Nanobody substitutions against a Nitrospirota cyclic nucleotide-binding domain

The surface this nanobody covers is made of strands and loops of a cyclic nucleotide-binding domain-containing protein from Nitrospirota, with a helix alongside. It mixes nonpolar side chains with charged ones, and the binder meets it mainly through CDR3. All structures and binding outcomes here come from computation, not experiment.

Target sequence: MRRIAVKETYKDGQVIFKESSYGEGTYVILSGKVHIVKKVKNVDLVIATLEKGDYFGEMSYLDRQPRSASAVAVGDVQCGLLDKNFLEDEINKTSEEFKLILTTLVERLRQTTSQLVSLTAENHILRK

Starting nanobody: QVQLVESGGGSVQAGGSLRLSCVASGDIFSYYIMGWFRQAPGKEREGVAALTVRTGKTYYADSVKGRFTVSLDNAKNTVYLQMNSLKPEDTALYYCAATRKPSIFPLEPDLMHYWGQGTQVTVSA

Predicted starting complex, target first:
């Protein structure tokens, strides 16, 4: 069973997907690094730096909401786009009750991330 | 420093058997996935057989299911590949590889972080 549908390459600074865009692709980093970035007012905050073997984009796949952050290549990056049939097959092995637990956790993670970003942006302004 | 050292390669006639060994430096339980990969002349490197170290769950490429068995000997820090019913198509340079990162892609070469030097397996008709 194929688990990676396609391999994609990105150059330094290239945006893999943008915050608030629609898309459910889930990626794994095969080489290079990716910044997860949220914009608050005039400030782009790097909220995570991901490397080979890390996954991203999974929250939009799980809860079917827009991208919570932008994913931006740091240097030359190769990613694998996960095969949707493979992901759906794996998720469908779980109960509806477990899927509800997962969706609840994703929702709480979005809320916590939003709170952290707001506090970080506030501290950035106060540190002048 | 991580070292993976393969042995057990060689020449065998079709229908024969070989057992490959991979001795890992350090604590084998520090790895999440260990496995066997191969590259035939003119082809891309491909996953053959792998296991999740802590659970022992195994994964096989369709082309080797029923013929190859991957196993782990914790006491010897060694992963084995038992290859039975060998075919000329199994001729390749066989690599031991590993990652310490959790992964749902146990047979994906691009996600392995550590590689051995390879051991040649040649299967004659």
């Amino acid at each position: 069973m194929r688990r990676i549908a396609v391999k994609e390459t990105y150059k330094d600074g290239q945006v893999i997907f943008k915050e608030s865009s629609y898309g459910e692709g889930t990626y794994v980093i095969l080489s290079g690094k990716v910044h997860i970035v949220k914009k608050v007012k005039n400030v782009d905050l790097v909220i995570a730096t991901l490397e080979k073997g890390d996954y991203f984009g999974e929250m939009s796949y799980l809860d079917r909401q827009p991208r919570s952050a932008s994913a931006v290549a740091v240097g030359d990056v190769q990613c694998g786009l996960l095969d949707k049939n493979f992901l759906e097959d794996e998720i469908n092995k779980t109960s509806e009750e477990f899927k509800l637990i997962l969706t609840t956790l994703v929702e709480r993670l979005r809320q916590t991330t939003s709170q952290l970003v707001s506090l970080t942006a506030e501290n950035h302004i106060l540190r002048k | 420093q991580v070292q993976l050292v393969e042995s057990g390669g060689g020449s065998v006639q079709a229908g024969g058997s070989l057992r490959l060994s991979c001795v890992a430096s350090g604590d084998i339980f520090s790895y999440y996935i260990m496995g066997w990969f191969r590259q035939a002349p003119g082809k891309e490197r491909e996953g053959v057989a792998a296991l999740t170290v802590r659970t022992g769950k195994t994964y096989y490429a369709d082309s080797v299911k029923g013929r190859f068995t991957v196993s782990l000997d914790n006491a010897k820090n060694t992963v084995y590949l038992q290859m039975n019913s060998l075919k000329p198509e199994d001729t390749a340079l066989y690599y031991c590889a590993a990652t310490r990162k959790p992964s749902i892609f146990p047979l994906e070469p691009d996600l392995m972080h550590y590689w051995g030097q390879g051991t040649q397996v040649t299967v004659s008709a």

Numbering is sequential along each chain rather than by an antibody scheme. Each step makes one binder substitution in the incumbent, the best design so far, and is judged against it. Substitutions lie in CDR3 unless noted.

Step 1. Leu111 to Val alters a side chain resting on target Val28 and Leu30. Predicted binding is severely impaired. No reliable complex emerges, perhaps because the shorter, beta-branched valine cannot reach across this nonpolar patch. Leucine stays.

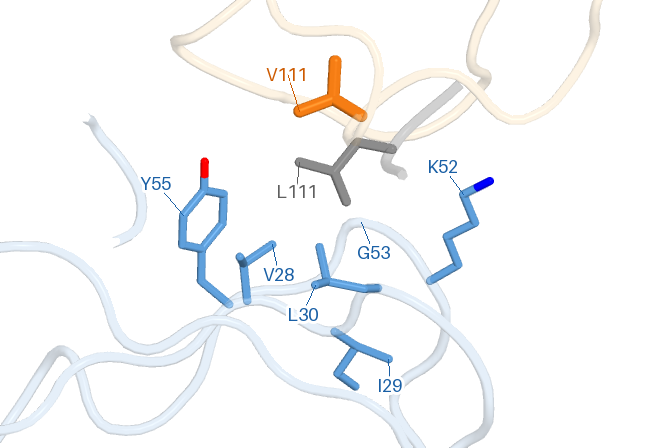
Leu111 to Val near target Val28 and Leu30, with the old side chain gray, the new one orange and target residues blue. Here and below, any dashes link polar atoms that lie close in one sampled model; the discussion ignores those that don't recur across predictions.

Step 2. His113 to Phe replaces a ring lying against target Lys52. For this variant, modelled binding improves. Phenylalanine keeps the contact, and its less polar ring may better suit the lysine's hydrocarbon stem. Elsewhere, binder Lys101 gains a hydrogen bond to the Lys52 backbone and binder Pro106 settles against target Arg3, either of which could contribute. Phe113 is carried forward.

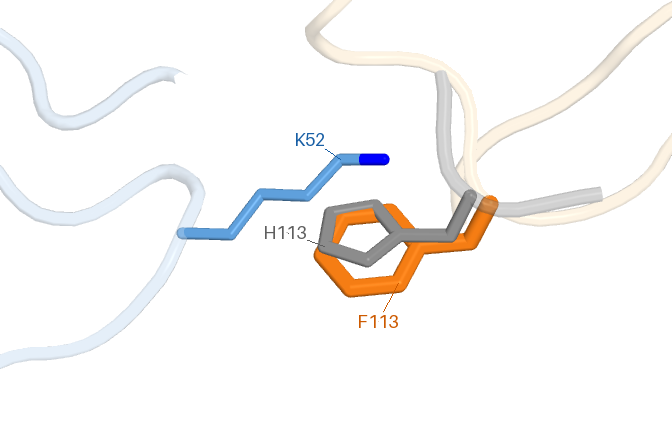
His113 to Phe beside target Lys52.

Step 3. Glu108 to Asp shortens a residue that touches target Ile4 and forms a salt bridge with target Lys7. The substitution makes the nanobody bind far worse in the prediction. Its placement becomes uncertain although the charge is retained, suggesting that the carboxylate needs glutamate's reach. Glutamate stays.

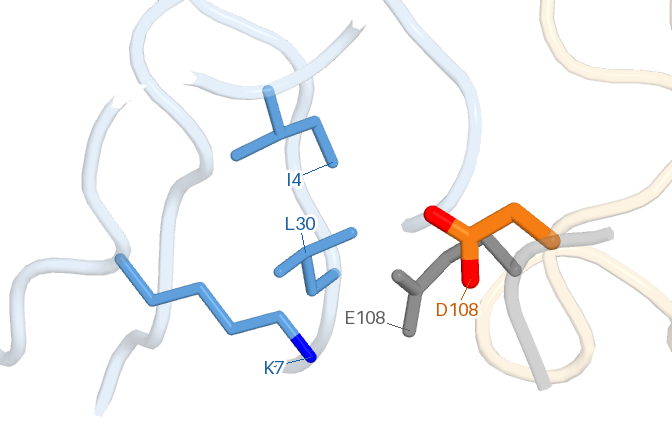
Glu108 to Asp with target Ile4, Lys7 and Leu30.

Step 4. Pro102 to Trp enlarges a residue that only grazes target Gly53 and Tyr55. The variant is expected to fall short of the incumbent in binding. Tryptophan does lie against Tyr55, so added contact is not enough, and the contacts leave the decline unexplained. Proline stays.

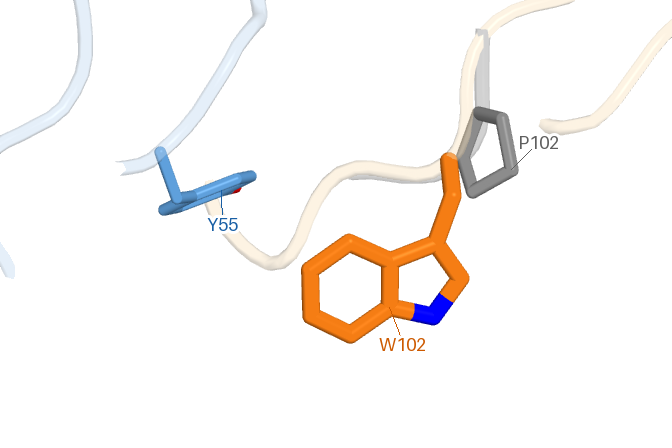
Pro102 to Trp beside target Tyr55.

Step 5. Ser103 to Trp changes a residue in marginal contact with target Tyr55. Computed binding is impaired. The new ring still only brushes Tyr55. Binder Phe105 gains contact with target Phe86, but binder Ile104 loses that contact along with its backbone hydrogen bonds to target Arg3 and Tyr55. The bulk probably shifts the loop, and serine is kept.

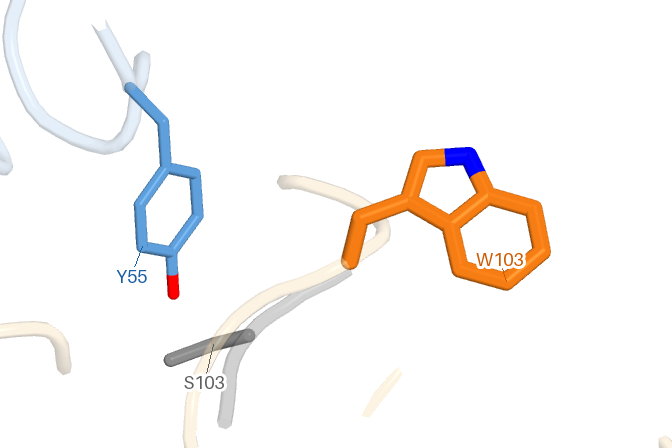
Ser103 to Trp beside target Tyr55.

Step 6. Phe105 to Trp enlarges a ring nestled among target Arg3, Ile4, Val28, Tyr55 and Leu82. Predicted binding deteriorates sharply. The variant finds no dependable position on the target, plausibly because the indole is too large for this space. The substitution is dropped.

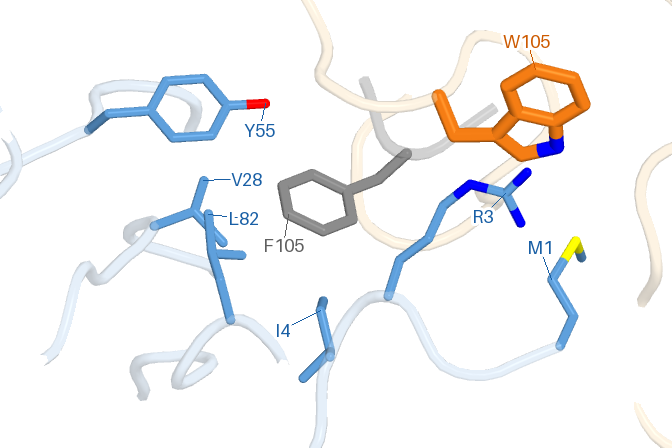
Phe105 to Trp among target Arg3, Ile4, Val28, Tyr55 and Leu82.

Step 7. Lys101 to Ile replaces a residue that forms a salt bridge with target Asp54 and a hydrogen bond to the target's Lys52 backbone. This makes the nanobody a much poorer binder in the model. The complex is poorly defined, likely because a hydrocarbon side chain can supply neither interaction. Lysine stays.

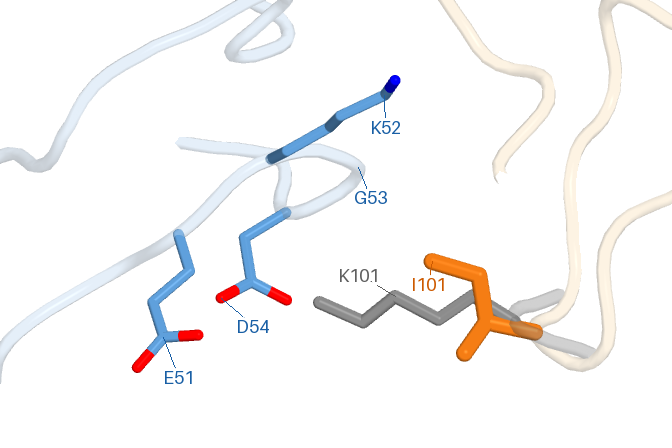
Lys101 to Ile near target Lys52, Gly53 and Asp54.

Step 8. Leu111 to Ile rearranges the side chain covering target Val28 and Leu30. The variant is expected to bind far less well than the incumbent. No trustworthy arrangement appears. Since the two residues match in size and hydrophobicity, the position of the branch seems to matter. Leucine stays.

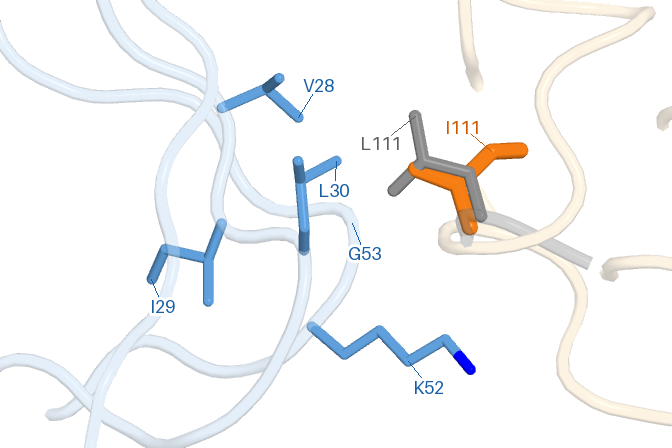
Leu111 to Ile near target Val28, Ile29 and Leu30.

Step 9. Ile104 to Tyr changes a residue whose side chain meets target Tyr55 and Phe86 and whose backbone hydrogen-bonds to target Arg3 and Tyr55. Modelled binding is greatly impaired. The binding mode is unresolved; a long, rigid phenol may crowd the target's rings and displace that backbone. Tyrosine is discarded.

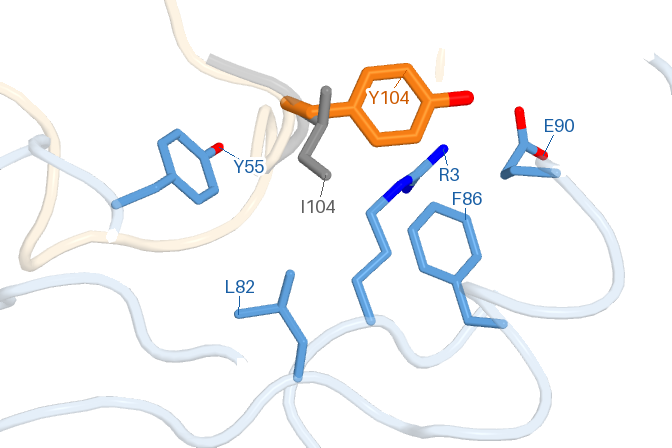
Ile104 to Tyr among target Arg3, Tyr55, Leu82 and Phe86.

Step 10. Pro102 to Glu puts a charge where proline skims target Gly53 and Tyr55. Predicted binding persists essentially unchanged. Glutamate touches the same residues just as lightly, and the hydrogen bond from binder Lys101 to the target's Lys52 backbone disappears without evident cost. With no clear gain, proline stays.

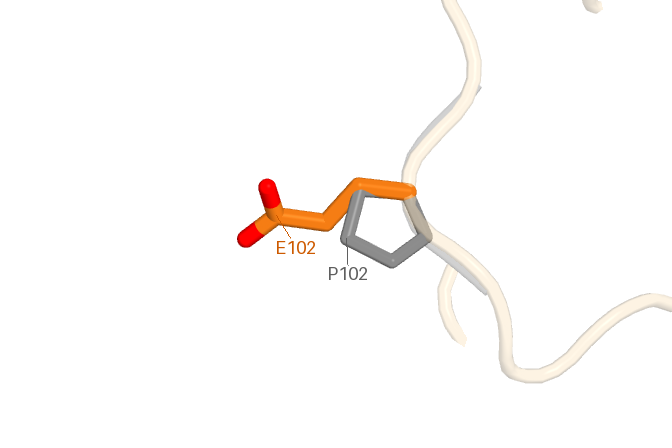
Pro102 to Glu, with no target residue close enough to be drawn.

Step 11. Lys101 to Tyr exchanges the amine that engages target Asp54 and the Lys52 backbone for a phenol. The substitution makes computed binding far worse. No convincing complex forms. Tyrosine can donate a hydrogen bond but, like isoleucine, is uncharged, which points to the salt bridge as important. Lysine stays.

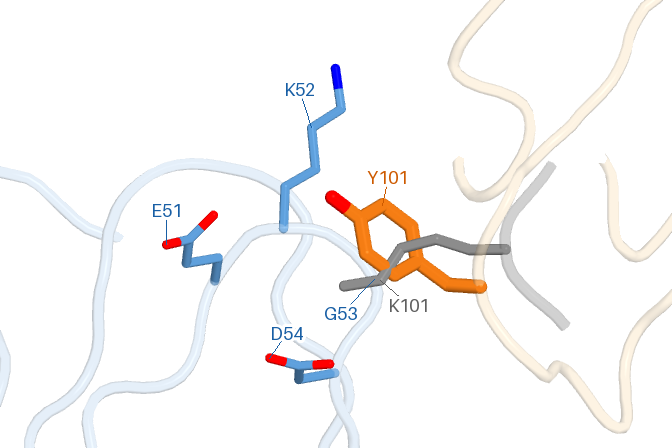
Lys101 to Tyr near target Lys52, Gly53 and Asp54.

Step 12. Tyr59 to Lys, in CDR2, replaces a ring leaning on target Arg3. The variant is expected to trail the incumbent in binding. Lysine brings a positive charge close to the arginine, so repulsion probably replaces a favorable contact. Tyrosine stays.

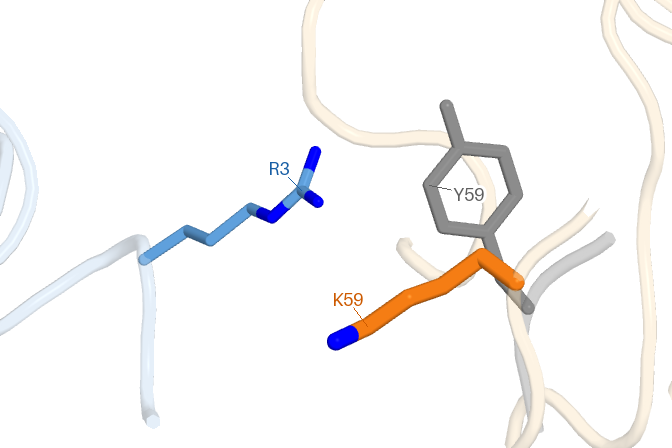
Tyr59 to Lys beside target Arg3.

Step 13. Phe105 to Ser removes the ring that contacts target Arg3, Ile4, Val28, Tyr55 and Leu82. Predicted binding is improved. Serine touches only Ile4, so the contacts alone do not explain the gain. Taken with the tryptophan result, it suggests a cramped site where a small residue lets the loop sit more comfortably. Ser105 joins Phe113 in the incumbent.

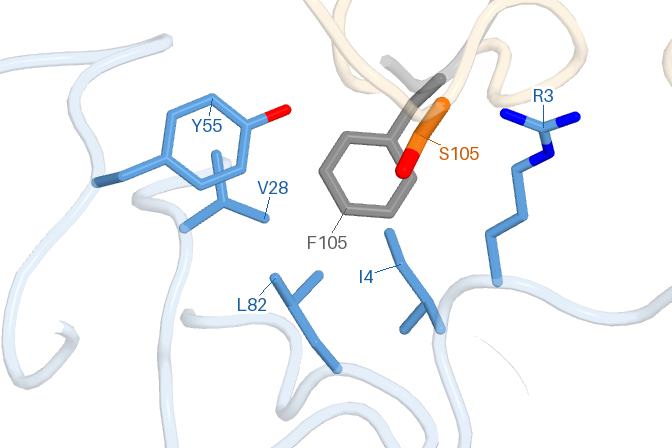
Phe105 to Ser among target Arg3, Ile4, Val28, Tyr55 and Leu82.

Step 14. Pro102 to Gln places an amide at the position that lightly brushes target Gly53 and Tyr55. Modelled binding deteriorates greatly, and the nanobody cannot be placed with confidence. The contacts offer no explanation, and loss of proline's rigidity is not a sufficient one, since glutamate was tolerated, albeit before Ser105 was introduced. Proline stays.

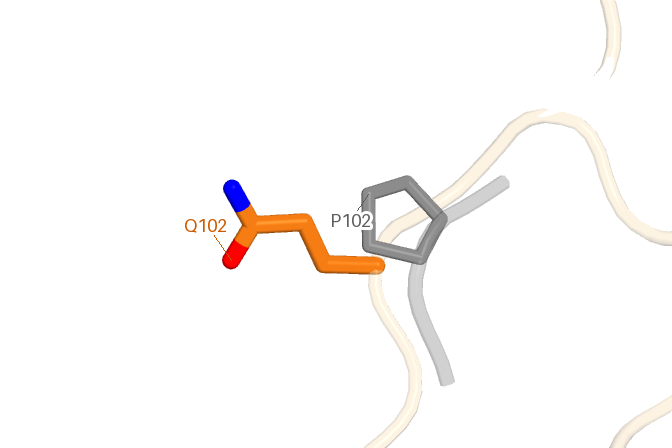
Pro102 to Gln, with no target residue near enough to be drawn.

Step 15. Leu111 to Glu swaps the hydrocarbon on target Val28 and Leu30 for an acid. This makes the nanobody bind much worse in the prediction. No credible docking results, consistent with the cost of burying a charge on a nonpolar patch that seems to need leucine's shape. Leucine stays.

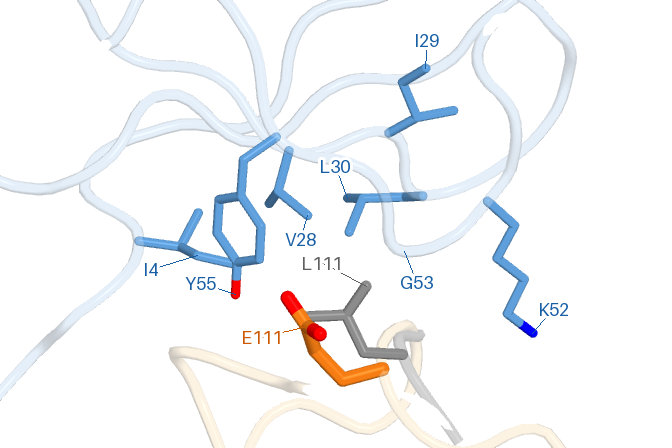
Leu111 to Glu, laid onto the earlier design's pose, near target Val28 and Leu30.

Step 16. Ile104 to Leu moves the branch of a side chain touching target Tyr55 and Phe86, at a position whose backbone bonds to target Arg3 and Tyr55. The variant is expected to surpass the incumbent in binding. Leucine keeps those hydrogen bonds and the Tyr55 packing while giving up Phe86. A compact side chain without beta-branching may ease the backbone's fit. Leu104 is carried forward.

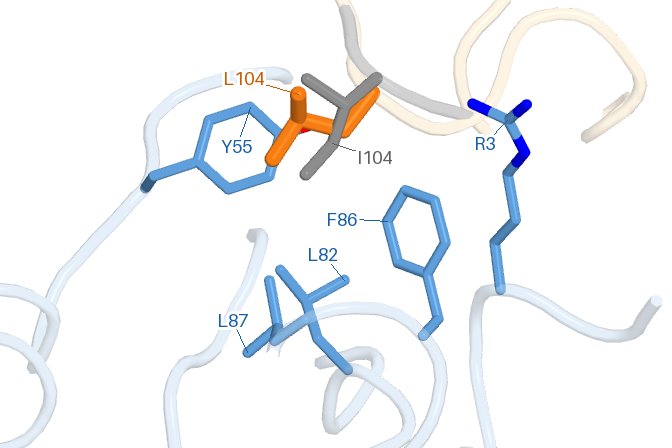
Ile104 to Leu among target Arg3, Tyr55, Leu82 and Phe86.

Step 17. Glu108 to Gln neutralizes the residue that lies on target Ile4 and pairs with target Lys7. Computed binding is heavily impaired, leaving the complex ill-defined. Glutamine has the length without the charge, and aspartate the charge without the length, so both properties appear necessary. Glutamate stays.

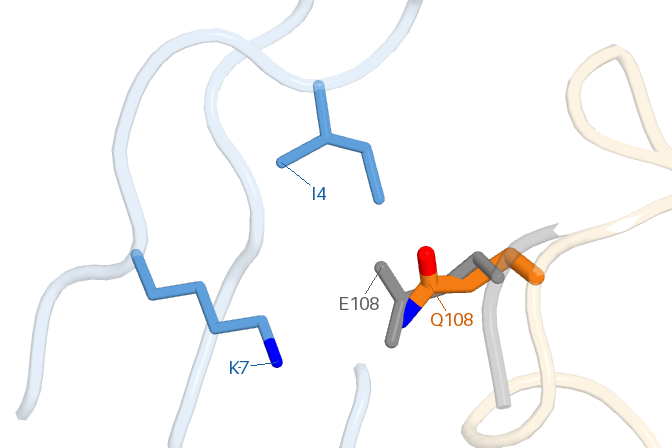
Glu108 to Gln near target Ile4 and Lys7.

Step 18. Pro106 to Tyr replaces a residue set against target Arg3. Predicted binding deteriorates markedly. Tyrosine still meets Arg3, binder Ser103 gains a hydrogen bond to target Tyr55, and binder Ser105 moves from target Ile4 to Arg3. The shifts suggest that proline holds the loop in a more favorable shape, and it is retained.

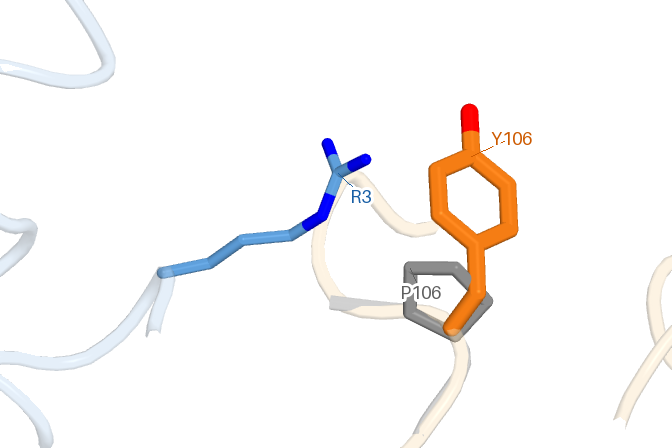
Pro106 to Tyr beside target Arg3.

The best design overall comes from step 16 and combines His113 to Phe, Phe105 to Ser and Ile104 to Leu. It is predicted to bind far better than the starting nanobody, with a confidently modelled interface.

Final nanobody: QVQLVESGGGSVQAGGSLRLSCVASGDIFSYYIMGWFRQAPGKEREGVAALTVRTGKTYYADSVKGRFTVSLDNAKNTVYLQMNSLKPEDTALYYCAATRKPSLSPLEPDLMFYWGQGTQVTVSA

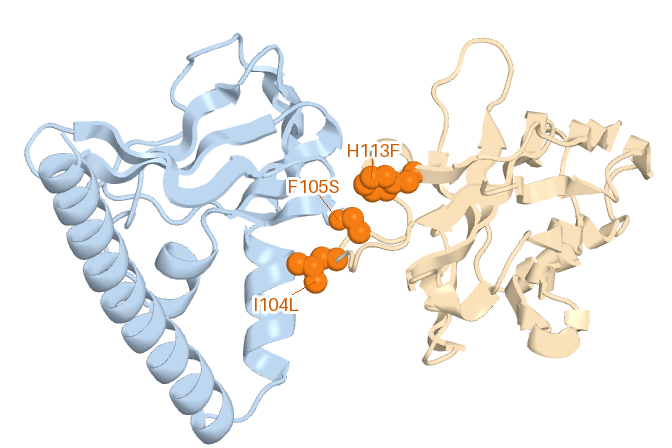
The whole final complex, with the target pale blue, the binder pale orange and side chains that differ from the start as orange spheres.

Against this target, the predictions favor a CDR3 anchored by well-matched charges and a closely fitted nonpolar contact. Binder Lys101 supplies a positive charge for target Asp54, binder Glu108 a long acid for target Lys7, and binder Leu111 the shape that suits target Val28 and Leu30. Binder Asp110 also pairs with Lys7, and binder Met112 hydrogen-bonds to the target's Lys52 backbone, though neither is varied here.

Around these anchors, the models prefer leucine at binder position 104, with its backbone bonded to target Arg3 and Tyr55, small residues at 103 and 105, and phenylalanine at 113 against target Lys52. Binder Pro106 and Tyr59 suit target Arg3, and nothing tried improves on binder Pro102. The predictions disfavor larger aromatics at binder positions 102 through 106, a positive charge at 59, loss of charge at 101 or 108, a shorter acid at 108, and beta-branched or acidic residues at 111. On this surface, a side chain that touches more of the target is not necessarily predicted to bind it better.